# Substitutions in an antibody against an Acinetobacter Knr4/Smi1-like protein

The target is a Knr4/Smi1-like domain-containing protein from Acinetobacter: MTLLKTHIEFRSDNFPPTSEEKEEWDRQIWGHTLAKYLSEELPKYGLNVSDFINEDWGYLIPLADEKFKGIWVGCNHYQEYENGFWVFIDPCRPIIKKGFFKKIDISEQLTFVADILNEILTSNPEIYAQHWWDEKDMKLIGE

The starting antibody Fv, with heavy and light chains each numbered sequentially: VH: EVQLQESGTELVKPGASVKISCKASGYTFEFYRMHWVKQRPEQGLEWIGYIIALITFTKYNEKFKVKATLTADQSSSTAYMQLNSLTSEDSAVYFCKRGPRVDDPMDYWGQGTTLTVSS VL: DIELTQSPSSLSASLGGKVTITCKASQDIRGNLGWYQHKPGKGPRLLIHYASELLPGIPSRFRGSGSGRDYSFSISNLEGGDIATYYCLQFLRGETFGGGTKLEIK

Backbone model:
């Protein structure tokens, strides 16, 4: 069983904070420019999206297609580097609950979305130092 | 086990069209790119493009955008490549392949389909 | 478009020897390079992914290295089964194969 890779970090100078984000600097959370970029790129690869949403942790980009119902892409600034960013897919686990009695395996959908994100990010010459984190690595971070 | 089975050898006349098939088994066909590659002995390997059946998405090498049309049938797990307005330069071996992904480094190739365009 | 210049176009070597093949990209491809082995009558076989990562089951006598625009592939302890044509492939934007290197064992 292959470990799922749902989180990628990278560096880029092309996603600076907006003027509005700079005025809320004490949160140290930005990613509007990246969220806009991903929202424009995902449909070019056949993954339709809804408008992205500002959250207290960053930006949420819902996938709009029925085949990806309940799956979204998140992004934010990665505080380790001034030009560092996270992009991730949620849910980050292959088995999800739907109501009291249903478990649904979404591993194929998650790996598909990760593969499309990888192509978007690696094909951009202004994005570098990409690193995917697998399920084991993410578990260690959460501890 | 992942397997890609291509259609058989084709002999066709110039100006005609041909449709080559690639039947996939051993995995969930619609979630993976299916690539097509042209091989000529003196020119080596050329990438033609790929299709993703799940979302009906294609990407082409610009050189082949007019020559080739990629389609897929999810219910039969089969990818197709149609080549139009055939000339002798289209005589080649054509491979389908499923390449590596973020979560899976393995790639898989069909056996190749030999196309001969003879006047 | 990204072009790959593969050298040499052909190579002759002895059993047990070592050969090195190079692949130069027209622009920085950030390690998005694979190495293929292609034997007559068979489909191509990926040996190395992301410039240096051996695929499962590939012997460690196959090695890849490089970054930016400049990449190398080597085979040590050559065996008769290594007679093939070898290709580099870039996959940063679309795919582009190098021109190939035909290896013969004397």
């Amino acid at each position: 069983m292959t470990l799922l890779k749902t989180h990628i970090e990278f560096r880029s100078d092309n996603f600076p904070p907006t003027s509005e984000e700079k005025e809320e600097w004490d949160r140290q959370i930005w990613g509007h420019t990246l969220a806009k970029y991903l929202s424009e790129e995902l449909p070019k690869y056949g993954l339709n999206v809804s408008d992205f949403i500002n959250e207290d942790w960053g930006y949420l980009i819902p996938l709009a297609d029925e085949k990806f119902k309940g799956i979204w892409v998140g992004c934010n600034h990665y505080q380790e580097y001034e030009n560092g960013f996270w992009v991730f897919i949620d849910p980050c686990r292959p088995i999800i609950k739907k109501g009291f009695f249903k478990k649904i395996d979404i591993s194929e959908q998650l790996t598909f979305v990760a593969d499309i994100l990888n192509e978007i990010l690696t094909s951009n010459p202004e994005i570098y130092a990409q690193h995917w984190w697998d399920e084991k690595d993410m578990k260690l971070i959460g501890e | 086990e992942v397997q890609l089975q291509e259609s058989g050898t084709e002999l066709v006349k110039p100006g005609a069209s041909v449709k080559i098939s690639c039947k996939a088994s051993g995995y969930t066909f619609e979630f993976y790119r299916m690539h097509w590659v042209k091989q000529r002995p003196e020119q080596g390997l050329e990438w033609i493009g790929y299709i993703i059946a799940l979302i009906t998405f294609t990407k082409y090498n610009e050189k082949f955008k007019v020559k080739a049309t990629l389609t897929a049938d999810q219910s039969s797990s089969t990818a197709y490549m149609q080549l139009n307005s055939l000339t002798s330069e289209d005589s080649a071996v054509y491979f389908c392949k499923r390449g590596p992904r973020v979560d899976d480094p393995m790639d898989y190739w069909g056996q190749g389909t030999t196309l001969t365009v003879s006047s | 478009d990204i072009e790959l210049t593969q050298s040499p176009s052909s190579l002759s070597a002895s059993l047990g020897g070592k050969v090195t093949i190079t692949c130069k990209a027209s622009q920085d491809i950030r390690g998005n390079l694979g190495w293929y082995q292609h034997k007559p009558g068979k489909g191509p076989r990926l040996l190395i992914h992301y410039a240096s990562e051996l695929l499962p089951g590939i012997p460690s006598r196959f090695r890849g290295s490089g970054s930016g625009r400049d990449y190398s592939f080597s085979i040590s302890n050559l065996e008769g089964g290594d007679i093939a044509t070898y290709y580099c492939l870039q996959f940063l934007r679309g795919e582009t194969f190098g021109g190939g290197t035909k290896l013969e064992i004397k």

All structures and binding outcomes here are computational predictions, not assay results.

## Heavy F to T at position 31

Heavy F31 rests against target E108, Q109 and F112. What is the likely effect of T here? A large predicted loss in binding. The mutant has no reliable modelled placement, and T is probably too small and polar to cover this patch.

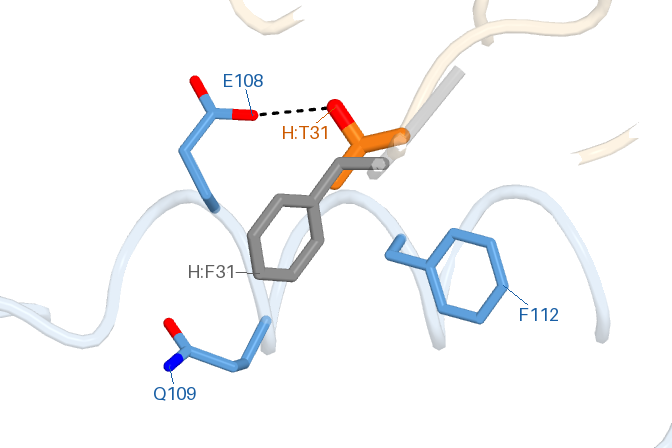
Heavy F to T at position 31, with the old side chain gray, the new one orange, and target E108, Q109 and F112 blue. Here and below, any dashes link polar atoms that lie close in one sampled model; the description keeps to bonds found in a majority of the models.

## Heavy F to N at position 31, light Y to H at position 50

This mutant replaces the same F, along with light Y50, which grazes target N118. Is it expected to strengthen, weaken or preserve binding? It weakens it greatly, by this estimate, and leaves the binding geometry uncertain. A small polar residue at heavy 31 is again suspect, though the light substitution may contribute.

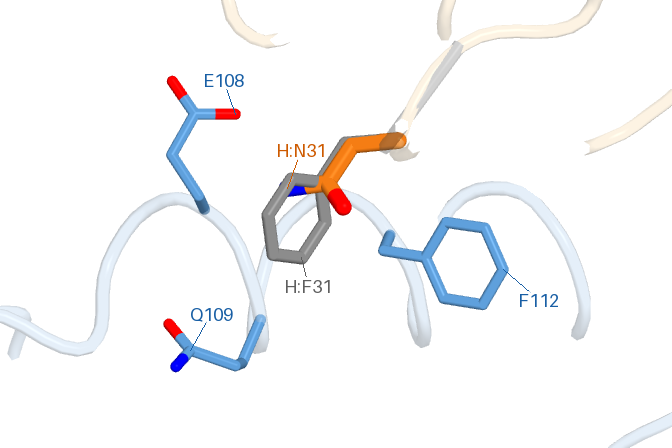
Heavy F to N at position 31, beside target E108, Q109 and F112.

## Heavy R to H at position 101

Heavy R101 hydrogen-bonds to target T111 and lies against D115. Which is predicted to bind more strongly, the H mutant or the running best? The running best comes out ahead. The mutant cannot be placed with confidence; perhaps a rigid ring fits poorly against this target helix.

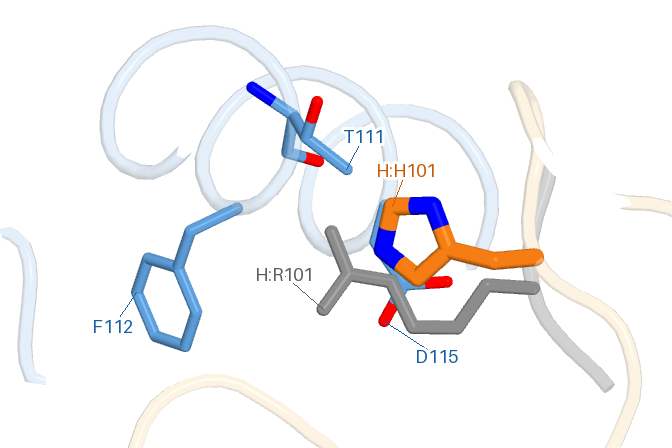
Heavy R to H at position 101, near target T111, F112 and D115.

## Heavy T to D at position 28 and P to G at position 105, light S to G at position 52

Heavy T28 hydrogen-bonds to target E108, while the other two residues make no lasting target contact. Do these substitutions favour binding? They are predicted to disfavour it. Heavy D28 puts negative charge beside target E108, a plausible penalty, though the glycines could also loosen their loops. Heavy E30 and Y32 gain contacts, while heavy V102 and D103 lose some.

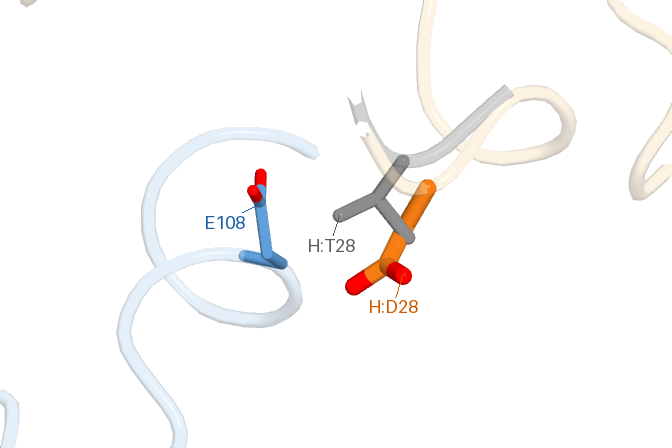
Heavy T to D at position 28, beside target E108.

## Heavy F to V at position 57 and R to Y at position 101

Heavy F57 leans on target Y45, and heavy R101 on target T111 and D115. What should we expect from replacing both? Likely a large loss in predicted binding, with no dependable model of the complex. Another ring at 101 may be the trouble, but its effect cannot be separated from that of V57.

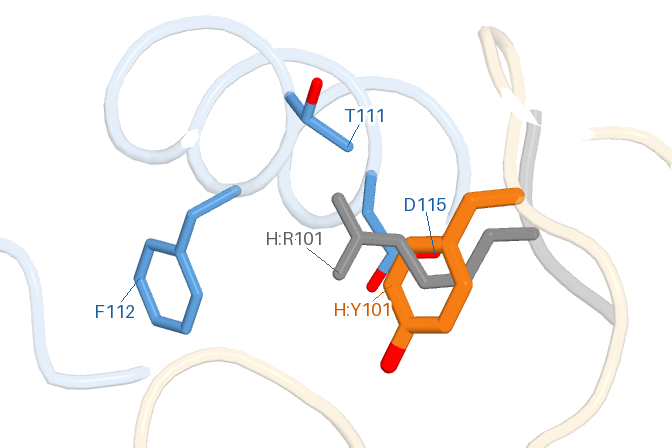
Heavy R to Y at position 101, near target T111, F112 and D115.

## Heavy F to L at position 31

Is L, in place of the ring touching target E108, Q109 and F112, expected to strengthen, weaken or preserve binding? It weakens it, by this estimate, though less than T does. Its placement is uncertain, but L plausibly retains some of the hydrophobic cover.

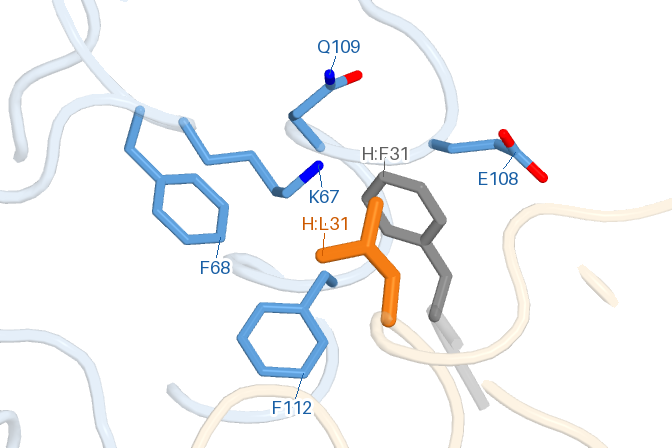
Heavy F to L at position 31, among target K67, F68, E108, Q109 and F112.

## Heavy L to M at position 54 and V to E at position 102

Heavy L54 touches target K67 and F112; heavy V102 sits against target K5, N118 and W132. How does this mutant rank against the running best? Far lower in predicted binding, with no settled position on the target. E102 would bring a charge near target W132 and acidic D115, which seems costly, although M54 may share the blame.

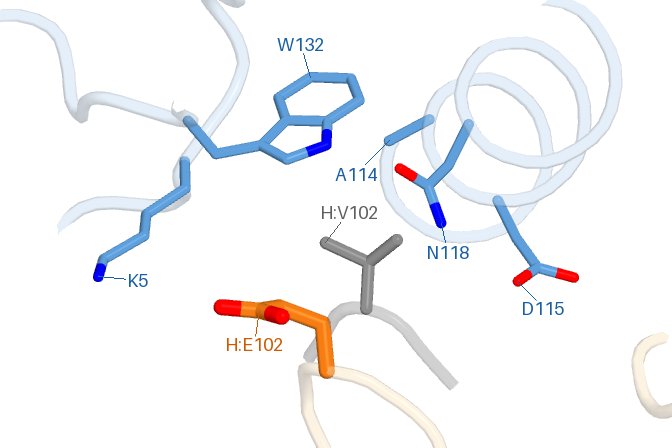
Heavy V to E at position 102, near target K5, D115, N118 and W132.

## Heavy F to K at position 57

Heavy F57 lies against target Y45. Does K here favour or disfavour binding? It strongly favours it in the prediction, and this mutant becomes the running best. K57 still touches target Y45, so the contacts do not explain the gain. Positive charge may suit a surface bearing target E119.

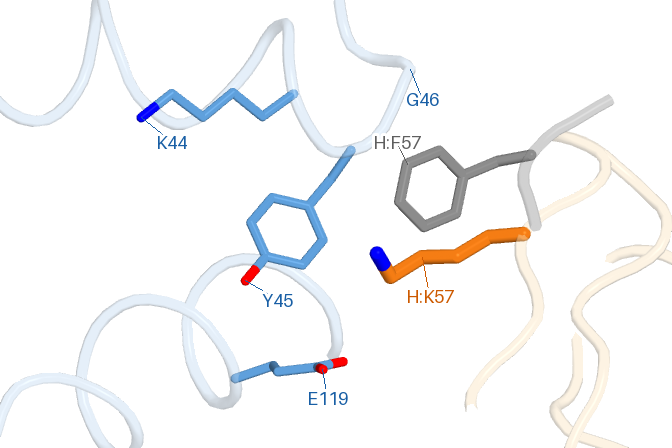
Heavy F to K at position 57, near target K44, Y45, G46 and E119.

## Heavy I to L at position 52 and D to V at position 103

Heavy I52 meets target F112. Heavy D103 now touches target L4, K5 and T111 and hydrogen-bonds to the K5 backbone. What is the likely effect of this pair? A large predicted loss in binding, with no trustworthy placement. V cannot form side-chain hydrogen bonds, and L branches differently from I; either could matter.

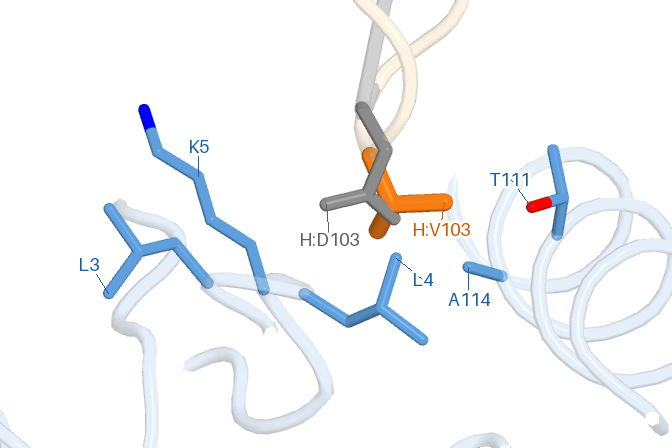
Heavy D to V at position 103, near target L4, K5 and T111.

## Heavy T to K at position 28

Heavy T28 hydrogen-bonds to target E108 through both side chain and backbone. Is K predicted to strengthen, weaken or preserve binding? It weakens it, by this estimate. K28 touches target E108, as heavy Y32 now does, but loses the hydrogen bonds and forms no salt bridge. A well-placed hydroxyl apparently matters more than opposite charge.

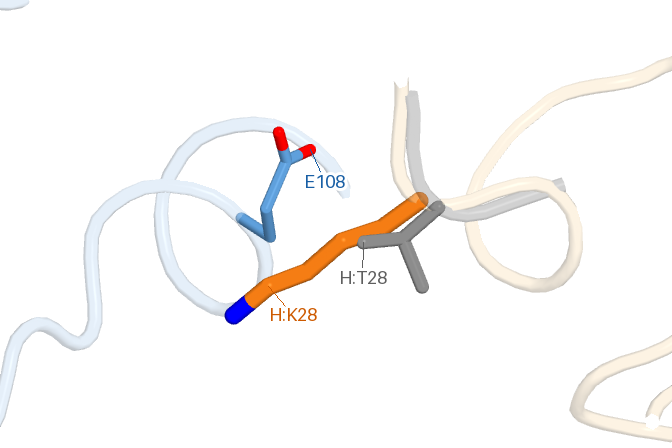
Heavy T to K at position 28, beside target E108.

## Heavy L to F at position 54

Heavy L54 nestles against target K67, F68 and F112. Which has the stronger computed binding, the F mutant or the running best? The running best appears stronger in the prediction. F54 keeps the same neighbours, so the contacts offer no explanation; the ring may simply fit less comfortably.

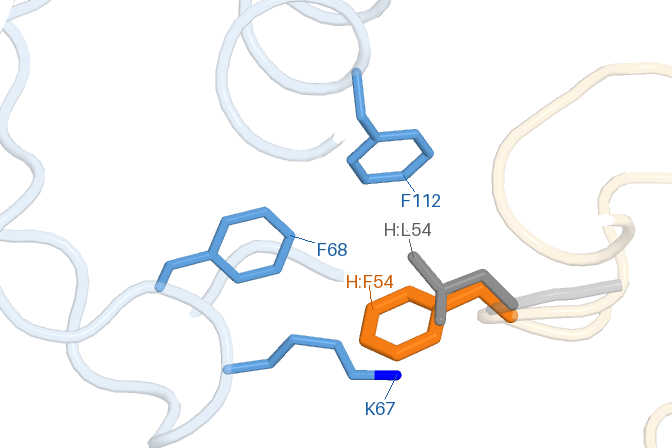
Heavy L to F at position 54, among target K67, F68 and F112.

## Heavy F to Y at position 31, light R to I at position 30

Heavy F31 covers target E108, Q109 and F112, while light R30 hydrogen-bonds to the target backbone at T122, N124 and I127. Does this pair favour binding? It is predicted to disfavour it. Heavy Y31 keeps only target F112, and light I30 merely brushes target A129 and Q130. New bonds from light L92 and R93 to target T122 apparently do not compensate, and either substitution could be responsible.

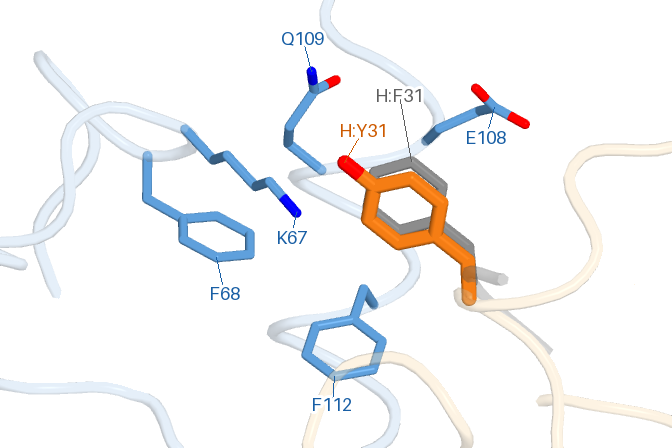
Heavy F to Y at position 31, near target E108, Q109 and F112.

## Heavy R to T at position 101 and D to N at position 103

Heavy R101 contacts target T111 and D115, and heavy D103 contacts target L4, K5 and T111. What is the likely effect of neutralising both? A predicted gain in binding, giving a new running best. T101 keeps the packing, N103 adds a hydrogen bond to target T111, and the heavy V102 backbone bonds to target D115. The loop seems to seat better, although heavy R33 loses its salt bridge to target D115 and light R30 its bond to target N124. Neither substitution can be credited alone.

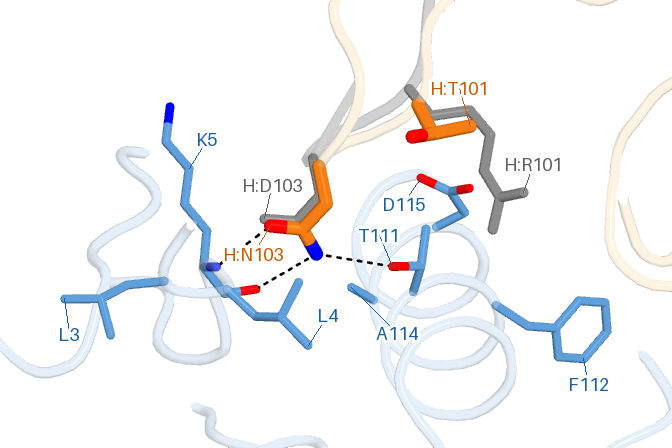
Heavy R to T at position 101 and D to N at position 103, near target L4, K5, T111 and D115.

## Heavy F to L at position 31 and R to K at position 33, light N to R at position 32

Heavy F31 touches target F68, E108, Q109 and F112, heavy R33 forms a salt bridge with target E119, and light N32 has no stable target partner. Are these substitutions expected to strengthen, weaken or preserve binding? They strengthen it, by this estimate, and all are carried forward. Heavy L31 trades target F68 for K67, heavy K33 keeps the bridge, and light R32 hydrogen-bonds to target T122, while heavy I55 leaves target Y45. Since L31 alone fared worse earlier, the gain may reflect its companions or the altered background.

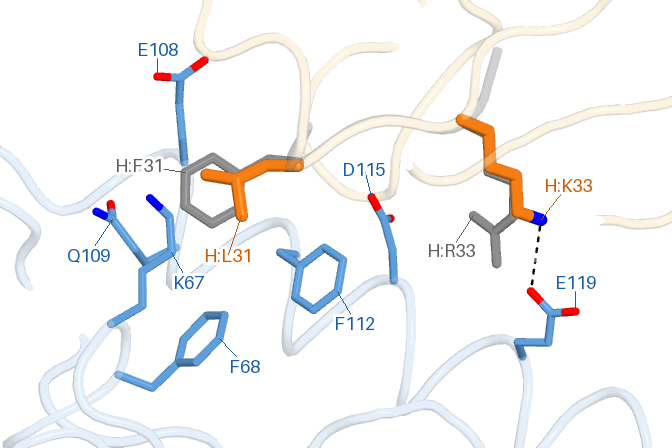
Heavy F to L at position 31 and R to K at position 33, near target K67, E108, F112 and E119.

## Heavy L to F at position 31, light R to Y at position 32

Heavy L31 contacts target K67, E108, Q109 and F112, and light R32 bonds to target T122. Which is modelled as stronger, this mutant or the running best? The running best leads in predicted binding. Heavy F31 adds target F68, light Y32 bonds to target N118 instead, and further contacts appear elsewhere. Losing light R32's bond and the salt bridge from heavy E30 to target K67 may outweigh these additions.

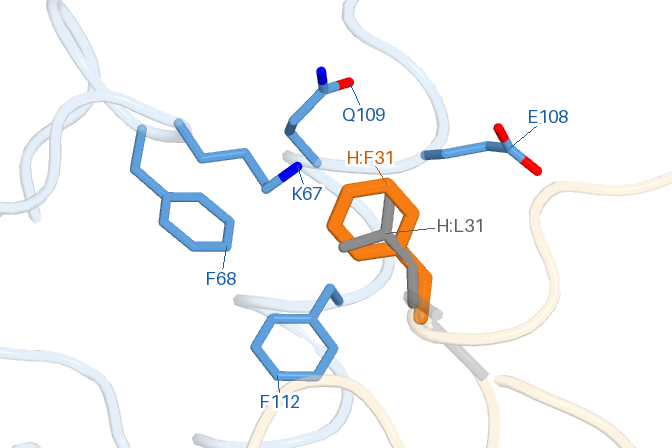
Heavy L to F at position 31, among target K67, F68, E108, Q109 and F112.

## Heavy V to W at position 102

Heavy V102 fits against target A114, D115, N118 and W132. Does W favour or disfavour binding? It is predicted to disfavour it strongly, and no reliable complex emerges. The bulky ring probably overfills the space and displaces the loop.

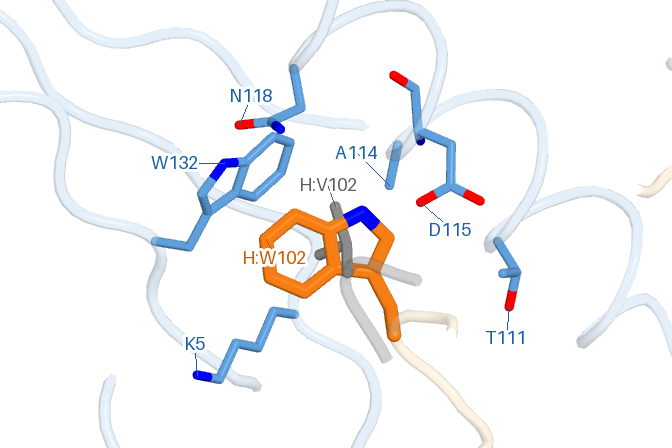
Heavy V to W at position 102, near target A114, D115, N118 and W132.

## Heavy L to Y at position 31

Heavy L31 lies against target K67, E108, Q109 and F112. What is the likely effect of Y? No real change in predicted binding, so L stays. Y31 exchanges target K67 for F68 and keeps the rest, suggesting that either side chain can cover the patch in this background.

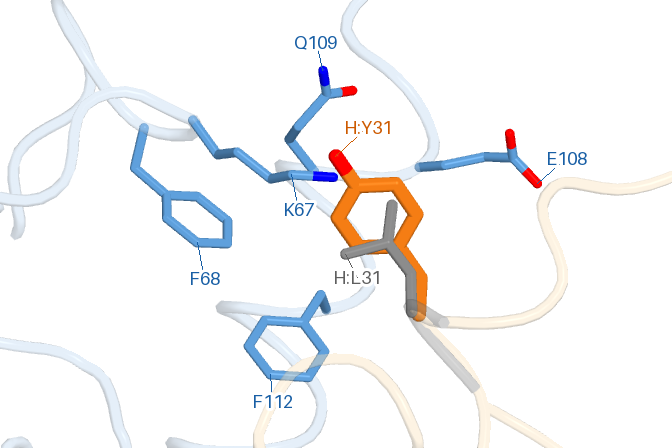
Heavy L to Y at position 31, among target K67, F68, E108, Q109 and F112.

## What the predictions favour

The overall best carries heavy L31, K33, K57, T101 and N103 with light R32. It has a confidently modelled interface and far better predicted binding than the start.

Its sequence is: VH: EVQLQESGTELVKPGASVKISCKASGYTFELYKMHWVKQRPEQGLEWIGYIIALITKTKYNEKFKVKATLTADQSSSTAYMQLNSLTSEDSAVYFCKRGPTVNDPMDYWGQGTTLTVSS VL: DIELTQSPSSLSASLGGKVTITCKASQDIRGRLGWYQHKPGKGPRLLIHYASELLPGIPSRFRGSGSGRDYSFSISNLEGGDIATYYCLQFLRGETFGGGTKLEIK

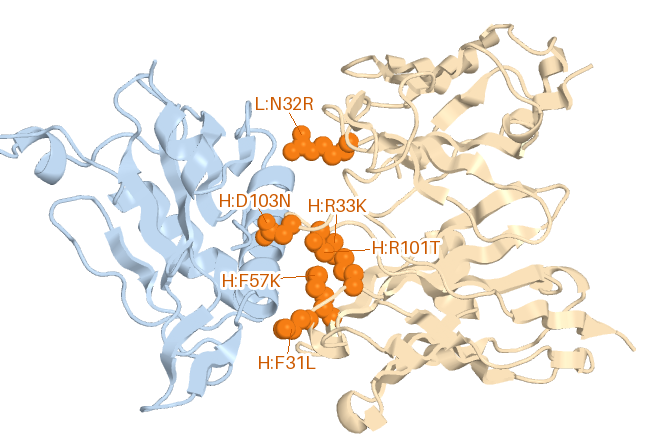
The final complex, with the target pale blue, the binder pale orange, and side chains that differ from the start as orange spheres.

The predictions favour hydrophobic cover around target F112, with L, F or Y at heavy 31 depending on background, L at heavy 54 and I at heavy 55. Beside target W132, they favour a compact V at heavy 102, flanked by neutral, polar T101 and N103 against target T111.

Around this core, heavy T28 and Y32 hydrogen-bond to target E108, heavy E30 pairs with target K67, heavy K33 and Y50 engage target E119, and light R30 and R32 hold target T122. K at heavy 57 gives the clearest single predicted gain, though its mechanism is uncertain.

On the heavy chain, the predictions argue against small polar residues at 31, charge at 28, rings at 54 or 101, and bulk or, less certainly, negative charge at 102.